# Side-chain changes in an antibody against an archaeal UPF0033 protein

The binder covered a patch of loops and helices on an archaeal UPF0033 domain-containing protein. One side offered mostly nonpolar side chains, including phenylalanine, proline and methionine, while the other set leucines among acidic and small residues.

Target sequence: MTPRADKQLNCVRMFCPMPVIKTKVELEKLQVGQILEIIADDPAAELDLPSLAKSTGHEVVAVEKTDKDIHVFIKKIK

Starting antibody Fv: VH: QVQLQESGPGLVKPSETLSLTCTVSGFSVSNAILHWVRQAPGKGLEWLGVIYSNRTTRYNTPFTSRLTISVDTSKNQFSLKLSSVTAADTAVYYCARIIWGTFDHWGQGTLVTVSS VL: EIVLTQSPDFQSVTPKEKVTITCRASQSVDNALHWYQQKPDQSPKLLIKHATTLESGIPSRFSGSGSGTDFTLTINSLEAEDAATYYCQQAYDRNLTFGQGTKLEIK

Predicted starting complex, target first:
């Protein structure tokens, strides 16, 4: 089941480290409990985005992969 | 303790294939993004290529026809093969881990000399 | 390809002086610009990540500034151990590139 996101960030055609940098900025704008969906096609994002969530104390609630891209859902915890 | 260590022959003949192995500890090659970088004597750093956790690779444009990067998860190693070498490929070769676009850990480097 | 051009190529410096090194990118790299120190016969060491963030364990005399195309590494009070070659690096596009390097020597 795909979680519902409160905001979506499109990082398609962005390469490491730009998806991480953009996600960090967008998470700062959210309220606690809100979910950000990040769409990326850089292979590095599969490791980079969950790593960002862990290092900043947020939660990865889902990771969904397609043939072309990856969708990471991060819940703001604090 | 994160460590990376290059190994392989220090002397390779022209037209042959340069082959190096990077042995890592403190993390799994299957859960990392790993690069090769080289430095010709007295020169700057040159990025060669990357292997991602999903096993896809990307090579710097001048090397796309000659470079192969691969991983061996059972030995926790990744490797470089550079075919058809010339004296211009003489360099110190580094393996390195990238985190969020930065190389946070490097091997100590190994000099490979291409000479007849 | 994004070309990184450092200035100067070489500088002879006196301890306790303030030193600045610049890196200019041929196109915008946003803040995806990083700085490394390399001493003779050693591998590079990360100093500054994402233009301005000091890596853990690096002395506070090092700082980075800039965004887009123009970046600066500053050493506020040079120590003898800072004699090294310094490189900028970008990972903004498909091919990672390094600047040509800036060598600092002690007078």
């Amino acid at each position: 089941m795909t979680p519902r996101a409160d905001k979506q960030l499109n990082c398609v055609r962005m390469f490491c480290p730009m998806p991480v940098i953009k996600t960090k900025v967008e998470l700062e704008k959210l309220q606690v409990g809100q979910i950000l969906e990040i769409i990326a096609d850089d292979p590095a994002a599969e490791l980079d985005l969950p790593s960002l969530a862990k290092s900043t104390g947020h939660e990865v609630v889902a990771v969904e992969k397609t043939d072309k891209d990856i969708h990471v859902f991060i819940k703001k915890i604090k | 303790q994160v460590q990376l260590q290059e190994s392989g022959p220090g002397l390779v003949k022209p037209s042959e294939t340069l082959s190096l192995t990077c042995t890592v500890s403190g993390f799994s090659v299957s859960n990392a993004i790993l690069h090769w970088v080289r430095q010709a004597p007295g020169k700057g750093l040159e990025w060669l290529g990357v292997i991602y956790s999903n096993r896809t690779t990307r090579y710097n444009t001048p090397f796309t026809s000659r470079l192969t990067i691969s991983v061996d998860t059972s030995k926790n190693q990744f490797s470089l093969k550079l075919s058809s070498v010339t004296a211009a490929d003489t360099a110190v070769y580094y393996c390195a881990r990238i985190i969020w676009g930065t190389f946070d850990h490097w091997g100590q480097g190994t000099l490979v000399t291409v000479s007849s | 390809e994004i070309v990184l051009t450092q200035s100067p190529d070489f500088q002879s410096v006196t301890p306790k002086e303030k030193v600045t090194i610049t890196c200019r990118a041929s196109q915008s790299v946003d803040n995806a610009l990083h700085w490394y120190q390399q001493k003779p016969d050693q591998s590079p060491k990360l100093l500054i990540k994402h233009a301005t963030t000091l890596e853990s364990g690096i002395p506070s005399r090092f700082s980075g500034s800039g965004s887009g195309t123009d970046f600066t590494l500053t050493i506020n009070s040079l120590e003898a151990e800072d004699a090294a070659t310094y490189y900028c690096q970008q990972a903004y596009d498909r091919n990672l590139t390094f600047g040509q390097g800036t060598k600092l020597e002690i007078k």

HC and LC denote the binder's heavy and light chains, each numbered sequentially rather than by an antibody scheme. Every structure and outcome here was predicted, and none was measured. Each design was built on and compared with the template, meaning the best design so far.

## LC A91S

The predicted outcome for LC A91S was a loss of binding. The alanine, in CDR-L3, had grazed target F15, C16 and P17, whereas the serine design could not be placed reliably. A hydroxyl may have been unwelcome beside these nonpolar residues, and the change was dropped.

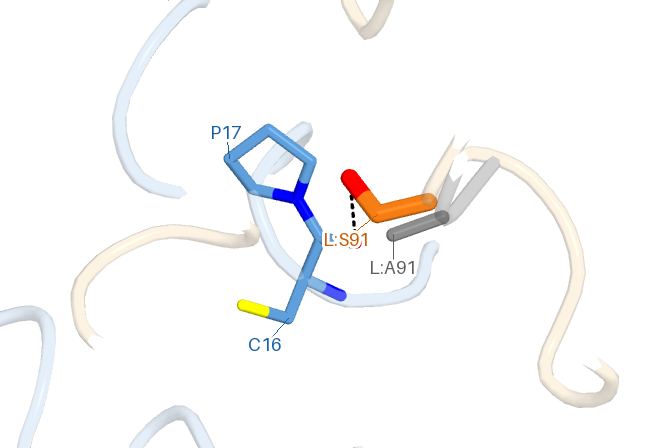
LC A91S is shown with the old side chain gray, the new one orange, and target C16 and P17 blue. Throughout, dashed lines are the polar contacts of just the one model drawn; only those that persist from model to model count as bonds in the text.

## HC S53H

For HC S53H, the prediction was stronger binding. In CDR-H2, serine had reached only target L47. Histidine kept that contact, extended to target P43 and E46, and hydrogen-bonded to E46, suggesting that a polar ring suited this partly acidic spot. Elsewhere, LC D30 gained a salt bridge with target K22, while HC Y52 left target A44. This design became the template.

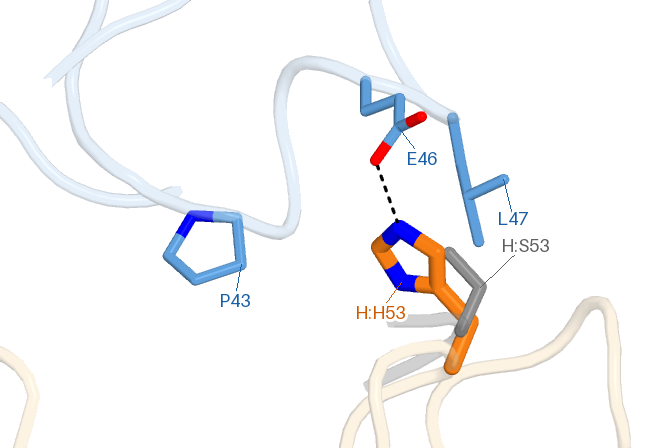
HC S53H is shown with target P43, E46 and L47.

## HC H53Y

According to the model, HC H53Y likely weakened binding greatly. Tyrosine lay against target A44 and L47, giving up P43 and the hydrogen bond to E46. The binder shifted: HC Y52 picked up target F15 and D42, but HC I33 lost target A44 and L47, and HC W100 lost target D48. The longer ring apparently did not fit as histidine had, and histidine stayed.

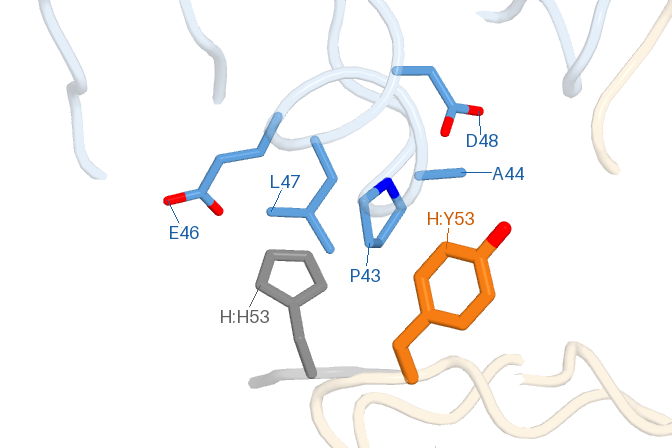
HC H53Y is shown with target P43, A44, E46, L47 and D48.

## HC N31S and HC I33P

With HC N31S and I33P in CDR-H1, affinity was expected to fall. HC position 31 only brushed target L47 either way. Isoleucine had rested on target A44 and L47, which proline scarcely reached, although HC Y52 regained A44. Lost nonpolar packing was a plausible cause, but neither change was tested alone. Both were discarded.

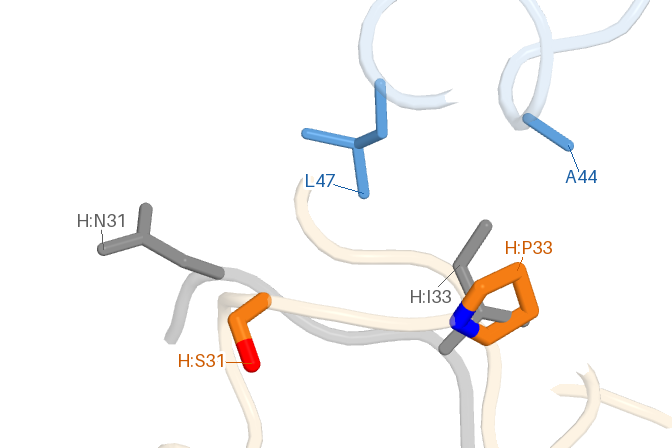
HC N31S and I33P are shown with target A44 and L47.

## HC I33Y

Carrying HC I33Y, the binder was predicted to bind far less avidly. Isoleucine's fit against target A44 and L47 gave way to an uncertain binding position. Tyrosine may have been too bulky for that space, and the template kept isoleucine.

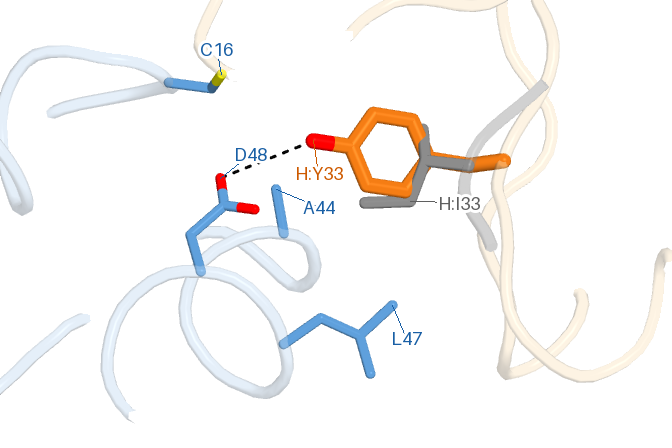
HC I33Y is shown with target C16, A44, L47 and D48.

## HC N54F

The computed result for HC N54F was a large loss. This CDR-H2 asparagine had only skimmed target P43, and phenylalanine yielded no dependable complex. So light a contact did not explain the drop. The change was set aside.

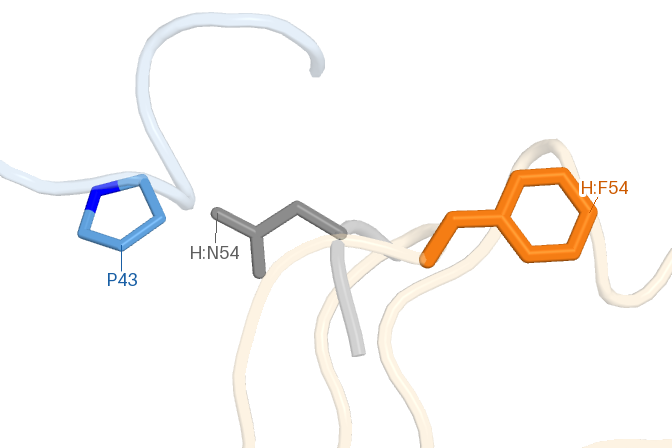
HC N54F is shown with target P43.

## HC N54M

For HC N54M, the prediction was much weaker binding. Flexible methionine also left the binder's placement unresolved. Asparagine may have mattered more to the loop's shape than through its faint contact with target P43, and it was retained.

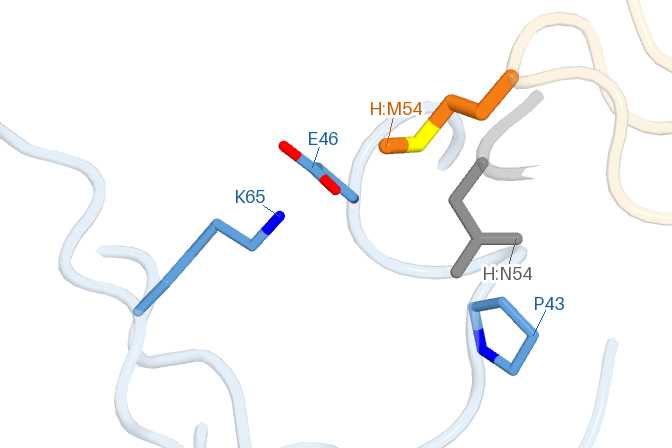
HC N54M is shown with target P43, E46 and K65.

## LC Y92F

By the model's account, LC Y92F likely made little difference to binding. Both rings sat against target M18 from CDR-L3, suggesting that the hydroxyl added little to this nonpolar contact. The template kept tyrosine.

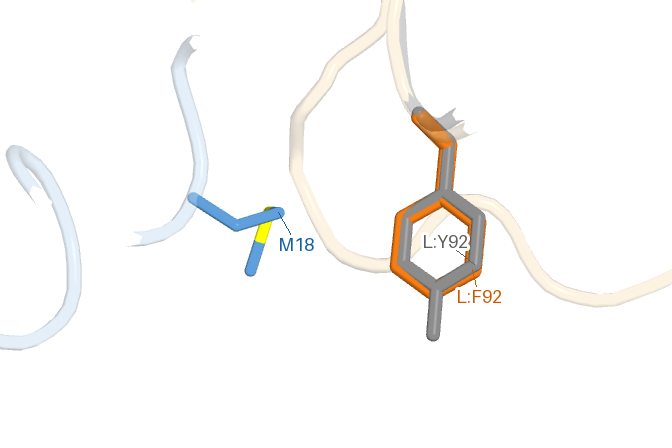
LC Y92F is shown with target M18.

## HC Y52A and HC W100S

With HC Y52A and W100S, affinity was expected to fall sharply. The CDR-H2 tyrosine had covered target P43, and the CDR-H3 tryptophan had spanned target V20, D48, S51 and L52. With both shortened, no trustworthy arrangement emerged. Losing so much aromatic surface probably undermined the interface, though each change's share was unknown. Neither was kept.

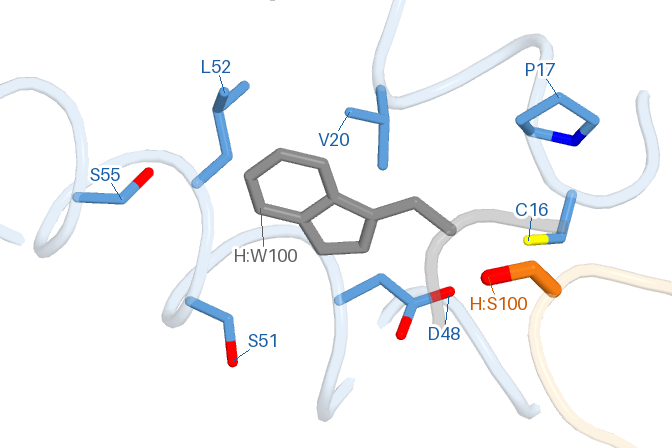
HC W100S is shown with target residues including V20, D48, S51 and L52.

## LC Y92I and LC R94E

Carrying LC Y92I and R94E, the binder was predicted to bind more avidly. Both CDR-L3 positions kept their partners, with isoleucine on target M18 and glutamate on target F15. HC R58 also settled onto F15, while LC D30 lost its salt bridge to target K22 and LC H50 left target P17 and I21.

Isoleucine plausibly suited the nonpolar methionine, and the charge reversal may have let HC R58 approach, but the effects could not be separated. This design became the template.

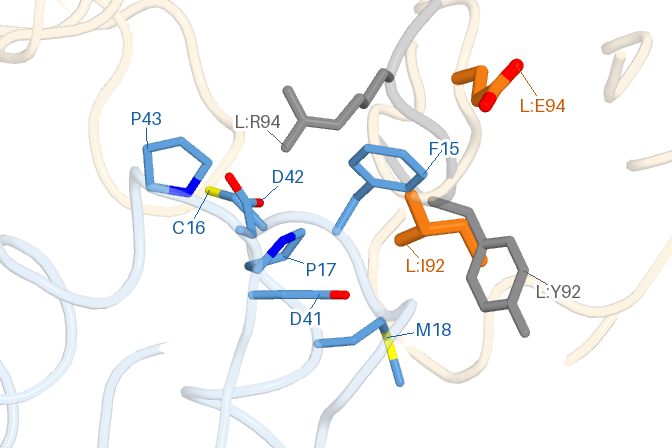
LC Y92I and R94E are shown with target residues including F15, P17 and M18.

## HC T56I and HC R58F

Against the template, HC T56I and R58F produced a large predicted loss. In CDR-H2, position 56 remained in only glancing contact with target P43, and phenylalanine failed to keep arginine's contact with target F15. HC W100 gained a hydrogen bond to the backbone of target D48, and LC H50 regained target I21. Losing arginine's reach or charge may have outweighed these gains, though T56I could also have contributed. Both changes were dropped.

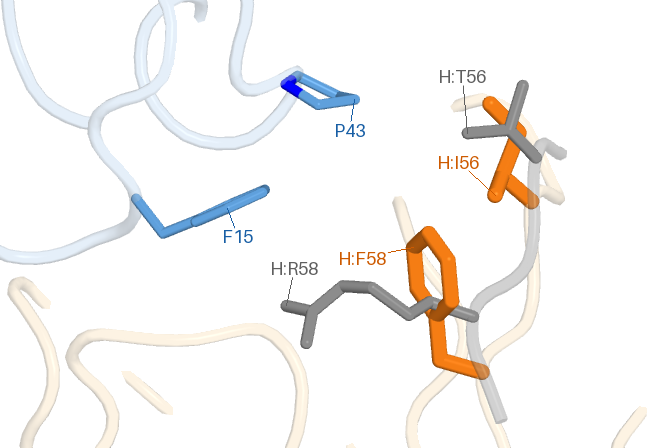
HC T56I and R58F are shown with target F15 and P43.

## LC N31S and LC E94L

For LC N31S and E94L, the prediction was reduced binding. In CDR-L1, serine merely brushed target I21, as asparagine had in the template. Leucine still met target F15, but HC R58 no longer did, while HC W100 gained a hydrogen bond to the backbone of target D48. Glutamate's charge may have mattered more than extra hydrophobicity, although the pairing left this uncertain. The template stood.

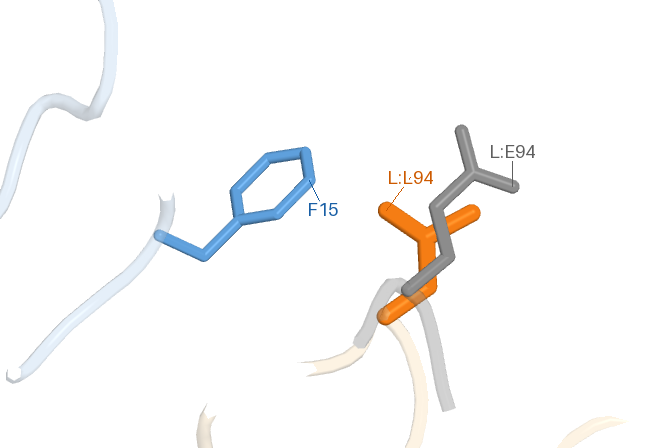
LC E94L is shown with target F15.

## LC N31I and LC H34I

The model indicated that LC N31I and H34I likely enhanced binding. Isoleucine at LC position 31 nestled against target I21, a nonpolar match where asparagine had hardly made contact. Position 34, also in CDR-L1, had no consistent target contact before or after, so any effect was presumably indirect. LC H50 regained target P17, and HC R58 left target F15. Neither change could take sole credit, and both entered the template.

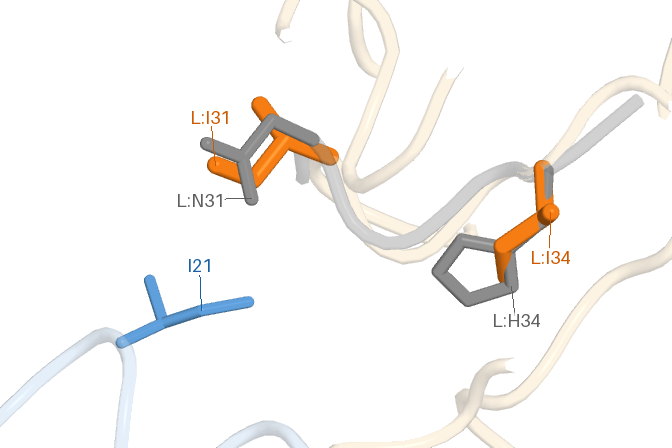
LC N31I and H34I are shown with target I21.

## HC N54F and HC W100H

With HC N54F and W100H, affinity was expected to decline. This time phenylalanine found a place on target P43, which HC H53 lost. Histidine at HC position 100 retained tryptophan's partners and added hydrogen bonding to target D48. Competition for P43 or the smaller ring at position 100 may have cost more than that bonding returned. Neither change was kept.

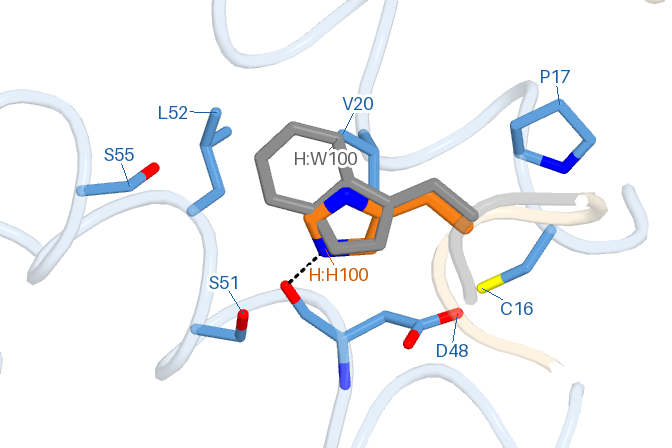
HC W100H is shown with target residues including V20, D48, S51 and L52.

## HC H53Y and LC I34H

Carrying HC H53Y and LC I34H, the binder was predicted to bind far less avidly. HC H53 had engaged target P43, E46 and L47, while LC I34 had lacked a regular target partner. The new design could not be positioned with confidence. Tyrosine's earlier result made it the likelier cause, leaving the role of LC position 34 unresolved. The template was unchanged.

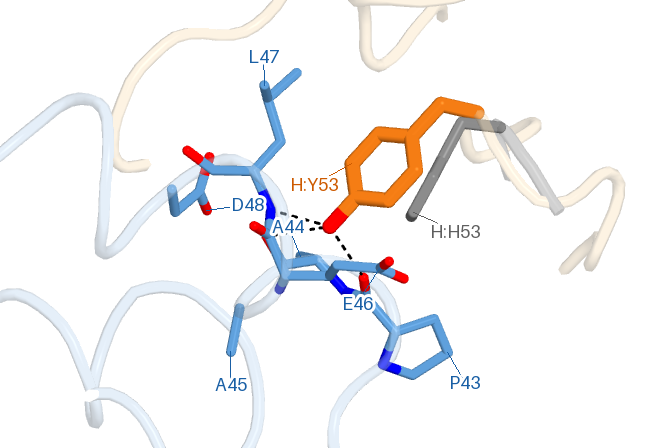
HC H53Y is shown with target residues P43 through D48.

## The overall best design

The best design came from adding LC N31I and H34I to the template already carrying HC S53H, LC Y92I and LC R94E. Its predicted binding was far better than that of the start, and its interface was modelled with confidence.

Final sequence: VH: QVQLQESGPGLVKPSETLSLTCTVSGFSVSNAILHWVRQAPGKGLEWLGVIYHNRTTRYNTPFTSRLTISVDTSKNQFSLKLSSVTAADTAVYYCARIIWGTFDHWGQGTLVTVSS VL: EIVLTQSPDFQSVTPKEKVTITCRASQSVDIALIWYQQKPDQSPKLLIKHATTLESGIPSRFSGSGSGTDFTLTINSLEAEDAATYYCQQAIDENLTFGQGTKLEIK

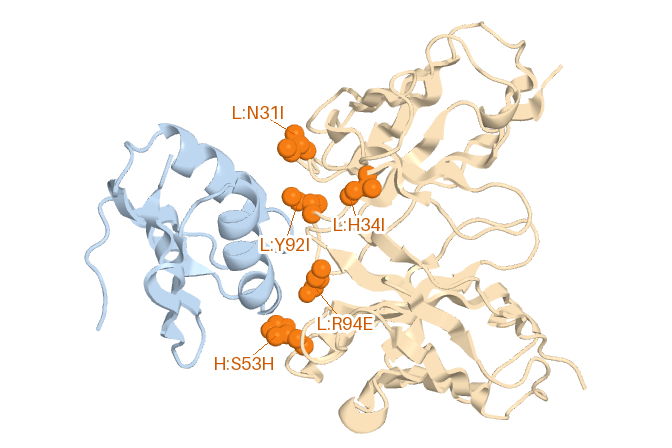
The whole complex is shown with the target pale blue, the binder pale orange, and side chains that differ from the start as orange spheres.

## What this target wants from a binder

On the heavy chain, the predictions favored histidine at 53, hydrogen-bonded to target E46, and isoleucine at 33, against target A44 and L47. HC Y52 covered target P43, and HC W100 spanned target V20, D48, S51 and L52, although these aromatics were only ever changed alongside another residue.

On the light chain, the favored design placed nonpolar side chains at 31 and 92, against target I21 and M18, and glutamate at 94, beside target F15. These gains came from paired changes, one of which also brought in LC I34. LC D30, A32 and H50 completed the cover over target P17, M18 and I21.

The predictions argued against tyrosine at HC 33 or 53, large hydrophobic residues at HC 54, and serine at LC 91. Pairs that replaced HC I33, HC R58, HC W100 or LC E94 also fared worse. Added bulk or hydrophobicity was no general remedy, and seemed to help only where it matched the shape and chemistry of the target opposite.